# Design review of a minibinder against the MazG catalytic core domain

Target sequence: MKLDITALQKEVYANKVAHHFNTTDTNFELLLMHGEMTELFHAILNKDQTNVQEEMADVAIYLLGLAEIMHVDLGQAIVDKLAIDEQRVYTADGRKHLKGQE

Starting binder sequence: SEAAQRELVALVEAAKAADEAVLPIVERRLAAMEADGDASGNDVDRARRTVRKLEQVLDDWRHFLANGVFLPYRKYQ

Folding the sequences together gives this model.
């Protein structure tokens, strides 16, 4: 079964609307996401593998919701970034024009 | 190794510092939400849970820094 990140971020946003969660204040969502990030940090350092899975999902869900709030197509952004990084690896052996160089 | 342990301590110290900086910001936001009454009950609940998560993780960071070990059985409440 194919995973569609663009569809997922829309589903996360629809869930926020259905549960009357905040859909506009990005600073608030960043604060809540930090809470999940610190739990992920703790789970990894404490070697709690079950909690790692849950906290990774929680962080990803907040990121997906934030992407929709900020009108970012996260799936496309990931694809674009991976293409840039792959070109840098292939061209890192010479001084020629490195594609994706800023 | 001693180098690996020093790196772990530094990582926990950095995580603790970040959590210490964020916690009062969430607390102020929660207090404002409760005072205004305009925020949804579900958002107030999310803010309360985030405060609780930060407090519990900070306690675990402090325990690790004082004792050199994590609490293997602690569950967040």
């Amino acid at each position: 079964m194919k995973l569609d990140i663009t569809a997922l971020q829309k589903e996360v946003y629809a869930n926020k609307v259905a549960h009357h969660f905040n859909t506009t204040d990005t600073n608030f969502e960043l604060l809540l996401m930090h809470g999940e990030m610190t739990e992920l940090f703790h789970a990894i350092l404490n070697k709690d593998q079950t909690n790692v899975q849950e906290e990774m999902a929680d962080v990803a869900i907040y990121l997906l919701g934030l992407a929709e709030i900020m009108h970012v197509d996260l799936g496309q952004a990931i694809v674009d970034k991976l293409a840039i990084d792959e070109q840098r690896v292939y061209t890192a052996d010479g001084r020629k024009h490195l594609k994706g160089q800023e | 190794s001693e180098a690996a342990q020093r790196e772990l301590v530094a990582l926990v110290e950095a995580a603790k510092a970040a959590d210490e900086a964020v916690l009062p910001i969430v607390e102020r936001r929660l207090a404002a939400m409760e005072a205004d009454g305009d925020a949804s009950g579900n958002d107030v609940d999310r803010a309360r849970r985030t405060v609780r998560k930060l407090e519990q993780v900070l306690d675990d960071w402090r325990h690790f820094l004082a004792n050199g070990v994590f609490l293997p059985y602690r569950k967040y409440q």

The target is an NTP pyrophosphohydrolase MazG putative catalytic core domain-containing protein, possibly just one domain of it. The site is mostly helical, with hydrophobic patches at target Phe28, Leu31 and Leu32 and at Phe41 and Leu45. Several acidic residues and histidines accompany them, and a loop carries target His20, Phe21 and Asn22. The 77-residue binder meets this surface with two helices, the loop between them and a C-terminal tail. All structures and binding effects here are computed, not measured.

Round 1. With L11Q/V22A, predicted affinity falls relative to the starting design. Both positions lie in the binder's first helix, where Leu11 rests against target Phe41 and Leu45, and Val22 against target His34. The variant cannot be placed reliably, but a polar glutamine and a smaller alanine plausibly both weaken hydrophobic packing.

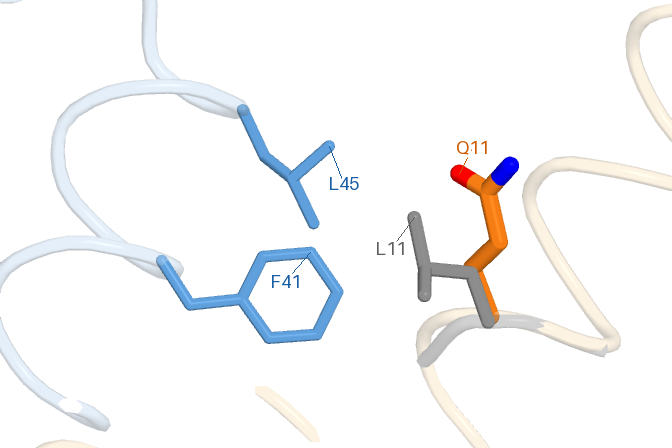
Binder swap L11Q beside target Phe41 and Leu45, with the old side chain gray, the new one orange and target residues blue. Dashes in these pictures mark polar contacts in a single prediction; the text follows the consensus of the predictions, so the two can differ.

Round 2. S40D/L54F is expected to hurt. In the binder's connecting loop, Ser40 touches target His20 and hydrogen-bonds to its backbone, while Leu54 in the second helix only grazes target His34 and Thr38. The new contacts are uncertain. Aspartate lacks serine's hydroxyl donor and phenylalanine needs more room, so either could be responsible.

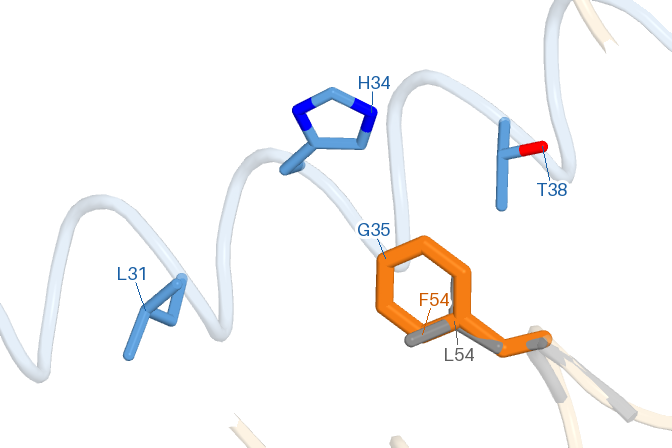
Binder swap L54F with target Leu31, His34, Gly35 and Thr38.

Round 3. D43V/T50Y is predicted to be very damaging. Binder Asp43, early in the second helix, sits among target Phe21, Asn22 and Phe28 and hydrogen-bonds to the Asn22 backbone. Binder Thr50 lies against target Leu32. No dependable binding mode emerges for the variant. Valine cannot supply a side-chain hydrogen bond, and tyrosine may be too large for threonine's place.

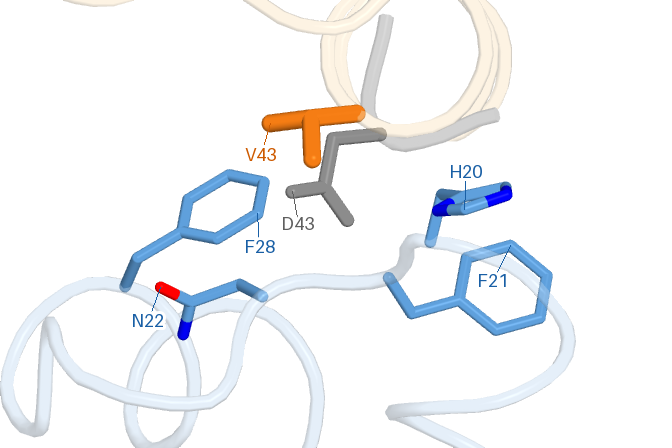
Binder swap D43V among target His20, Phe21, Asn22 and Phe28.

Round 4. After R29W/R46Y, predicted affinity decreases sharply. Each binder arginine does two jobs: Arg29 forms a salt bridge with target Asp25 and leans on Phe28, while Arg46 pairs with target Glu29 and lies along Phe21 and Leu32. Where the aromatic replacements would sit is unclear, but neither is charged, so losing the salt bridges is a likely cost.

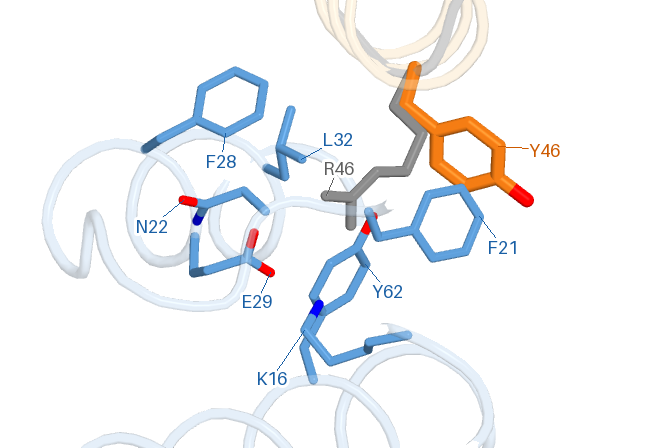
Binder swap R46Y, laid onto the earlier design's pose, near target Phe21, Glu29 and Leu32.

Round 5. S40D/N42S lowers predicted affinity. Binder Ser40 and Asn42 hydrogen-bond to the backbone of target His20 and His19, respectively, and Asn42 also touches target Phe21. The variant's position is unresolved. Bonds to a backbone depend on side-chain reach and geometry, which may make this pair hard to replace.

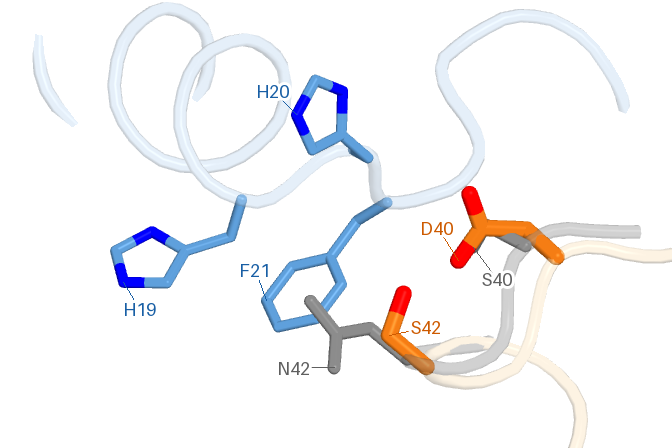
Binder swaps N42S and S40D beside target His19, His20 and Phe21.

Round 6. R46W/D60V is expected to hurt badly. The swaps remove binder Arg46, the partner of target Glu29, and binder Asp60, which hydrogen-bonds to target His42. Although the model offers no trustworthy arrangement for the variant, the chemistry suggests that the second helix loses a polar attachment near each end.

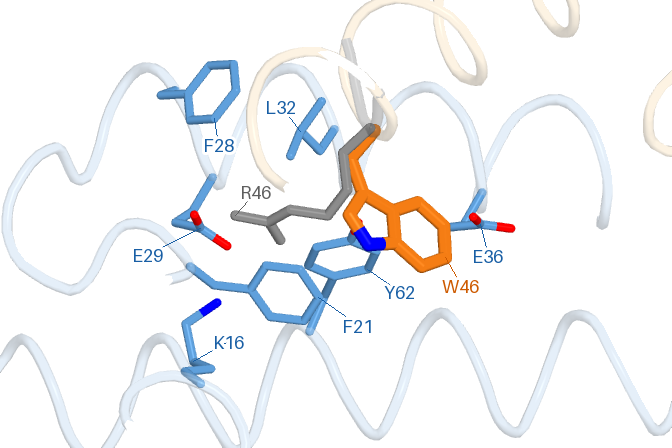
Binder swap R46W, superimposed on the earlier design's pose, near target Lys16, Phe21, Glu29 and Leu32.

Round 7. With L8R/V57A, predicted affinity rises, and this variant replaces the starting design as the running best. In the first helix, binder Arg8 keeps leucine's contact with target Leu45, presumably through its aliphatic stem, despite approaching the like charge of target Lys47. In the second, Val57 rests on target His42, whereas Ala57 merely brushes target Thr38. Binder Leu54 now settles against that threonine. The smaller alanine may let the helix seat better, though neither swap is tested alone.

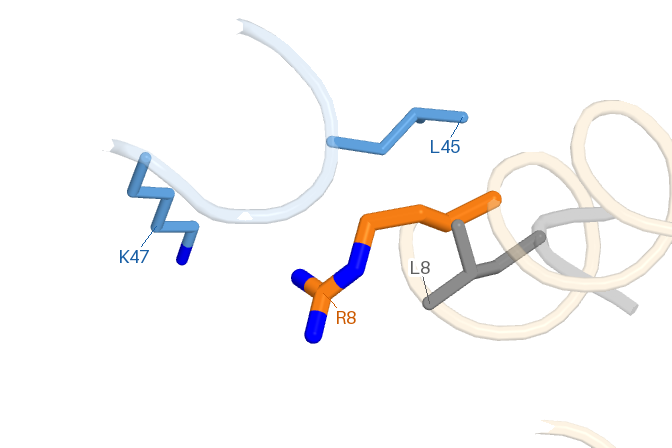
Binder swap L8R next to target Leu45 and Lys47.

Round 8. N42I/W61Y is predicted to be damaging. Binder Ile42 still touches target Phe21 but lacks asparagine's bond to the His19 backbone, and the neighboring bond from binder Ser40 to target His20 disappears too. Binder Trp61 covers target Phe41, His42 and Leu45, while Tyr61 reaches only His42. A new contact between binder Val12 and target Leu45 apparently does not make up for the losses.

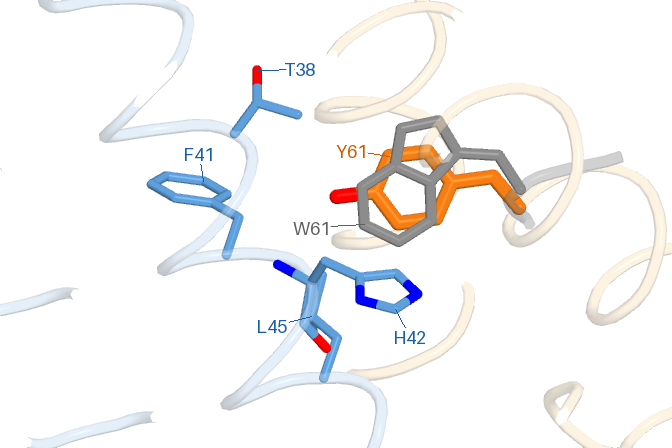
Binder swap W61Y with target Thr38, Phe41, His42 and Leu45.

Round 9. Q56F/Y76R increases predicted affinity, and both swaps join the running best. In the binder's tail, the hydrogen bond from Tyr76 to target Glu39 becomes a salt bridge from Arg76, a natural match for an acidic surface. Position 56 in the second helix has no consistent target contact here as either glutamine or phenylalanine. The charge pair is the more visible explanation, but Phe56 may also contribute.

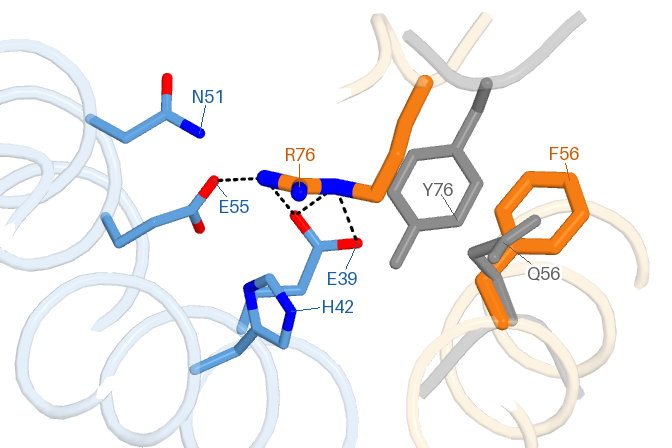
Binder swaps Y76R and Q56F with target Glu39, His42, Asn51 and Glu55.

Round 10. Under V22Y/S40E, predicted affinity falls steeply. Binder Tyr22 keeps valine's contact with target His34 and adds Leu31, but binder Glu40 only skims target His20 and loses serine's backbone hydrogen bond. Together with rounds 2 and 5, this suggests that an acid suits position 40 poorly, although the bulky tyrosine could carry its own cost.

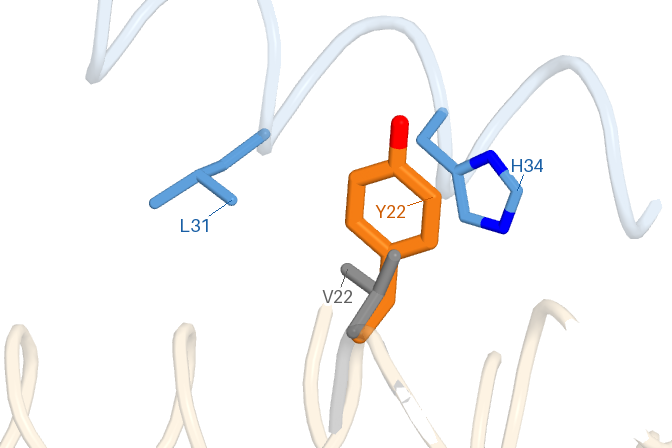
Binder swap V22Y beside target Leu31 and His34.

Round 11. R29K/D43E brings a large decrease in predicted affinity. Both swaps preserve charge, yet the variant has no well-defined placement. Lysine may not reproduce the way binder Arg29 engages target Asp25 and Phe28. Likewise, glutamate's extra methylene may spoil the fit of binder Asp43 against the target Asn22 backbone. Shape seems to matter at one or both positions.

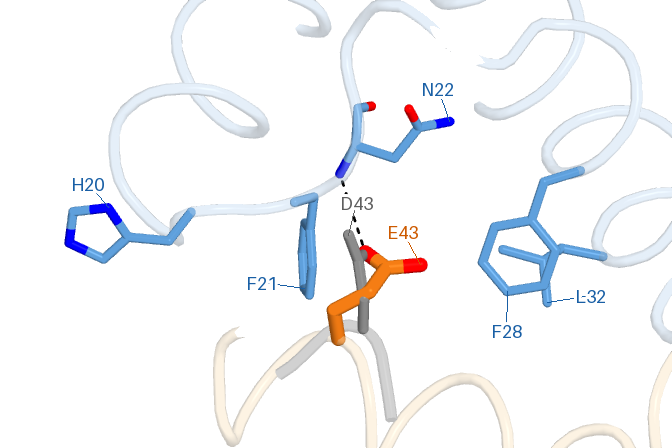
Binder swap D43E among target Phe21, Asn22, Phe28 and Leu32.

Round 12. A47E/D60N is predicted to be strongly damaging. Binder Ala47, in the second helix, faces target Phe28, and binder Asp60 bonds to target His42. The replacements cannot be located with confidence. Glutamate would probably push a charge against a hydrophobic patch, while asparagine can still hydrogen-bond but may be a weaker partner for histidine.

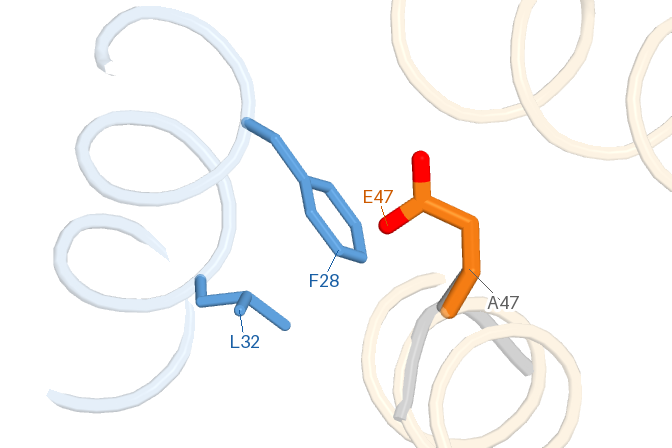
Binder swap A47E facing target Phe28 and Leu32.

Round 13. A47D/Y73A is expected to hurt severely. Binder Tyr73, in the tail, has no persistent target contact to lose, so suspicion falls on replacing binder Ala47 with another acid opposite target Phe28. That remains an inference, since the variant's complex is uncertain and Tyr73 could help shape the binder itself.

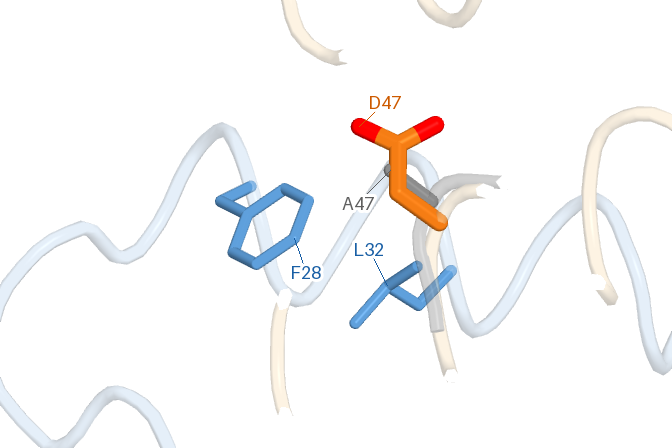
Binder swap A47D facing target Phe28 and Leu32.

Round 14. W61Y/L71R is predicted to be advantageous and is carried into the running best. Binder Tyr61 gives up tryptophan's contacts with target Phe41 and Leu45, but stays against His42 and this time hydrogen-bonds to its backbone. In the tail, Leu71 has no regular partner, and Arg71 just reaches target Asn46. The first helix also gains packing: binder Arg8, Val12 and Arg29 meet target Lys47, Leu45 and Leu31, respectively. Because W61Y also appears in round 8, N42I looks the likelier problem there, though the two backgrounds differ.

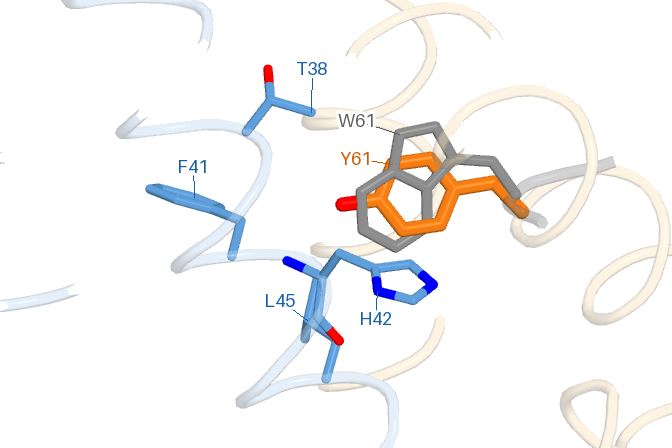
Binder swap W61Y near target Thr38, Phe41, His42 and Leu45.

Round 15. With D43G/Y61K, predicted affinity falls a long way. The swaps replace binder residues that hydrogen-bond to the target backbone at opposite ends of the site, Asp43 at target Asn22 and Tyr61 at target His42. No reliable complex is obtained. Glycine removes the side chain and may loosen the helix, while flexible lysine probably cannot stand in for an aromatic ring.

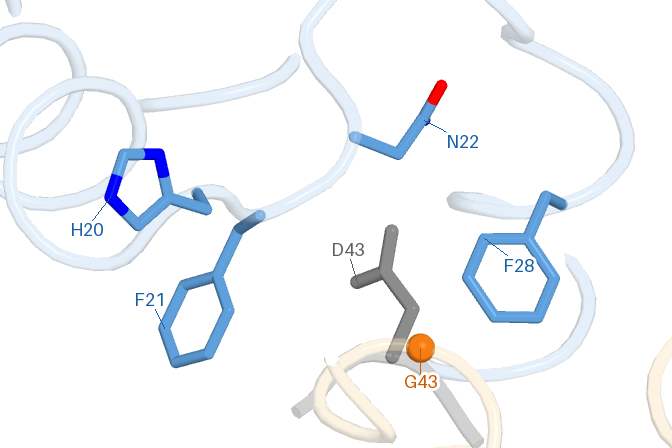
Binder swap D43G, overlaid on the earlier design's pose, with target His20, Phe21, Asn22 and Phe28.

Round 16. A47L/L54I is predicted to be tolerated, with essentially no change, so the running best stays. Binder Leu47 touches target Phe28 as alanine does, and binder Ile54 keeps leucine's contact with target Thr38, although binder Ile25 parts from target Leu31. Position 47 appears able to take a larger nonpolar group, which points to charge more than size as the trouble with the acids there.

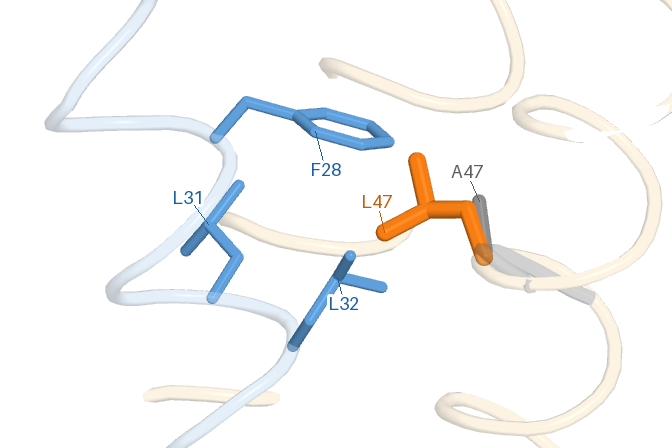
Binder swap A47L beside target Phe28, Leu31 and Leu32.

The best design overall comes from round 14 and carries L8R/Q56F/V57A/W61Y/L71R/Y76R. Its predicted affinity is far above that of the starting design, and its interface is modelled with confidence.

Final binder sequence: SEAAQRERVALVEAAKAADEAVLPIVERRLAAMEADGDASGNDVDRARRTVRKLEFALDDYRHFLANGVFRPYRKRQ

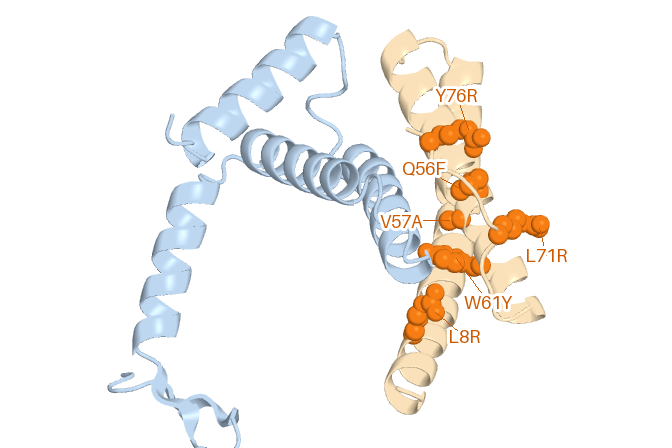
The whole final complex, with the target pale blue, the binder pale orange and side chains that differ from the start as orange spheres.

Because the swaps come in pairs, preferences at single positions are inferred. Along the target's His19 to Asn22 stretch, the predictions favor short polar side chains that bond to the backbone: binder Ser40, Asn42 and Asp43. They also favor binder Arg29 and Arg46, which pair with target Asp25 and Glu29 while covering nearby hydrophobic residues. Opposite target Phe28, binder position 47 should be nonpolar, with alanine or leucine acceptable. Binder Asp19, Ile25, Val26, Met33 and Lys53 also contact the target, but their alternatives are untested.

Around target His42 and Leu45, the predictions allow more change. The favored arrangement surrounds His42 with binder Phe56, a small Ala57, and hydrogen-bonding Asp60 and Tyr61, while binder Arg8, Leu11, Val12 and Phe70 cover Leu45. Leucine or isoleucine at binder position 54 suits target Thr38. The tail's Arg71 and Arg76 accompany predicted gains, though neither holds a firm contact in the final model.

The predictions argue against acids at binder positions 40 and 47, aromatics in place of Arg46, and replacing Asp43 or Asp60, even with close chemical relatives. Overall, they favor keeping the hydrogen bonds and salt bridges around the target's loop intact and refining the fit near target His42 and Leu45.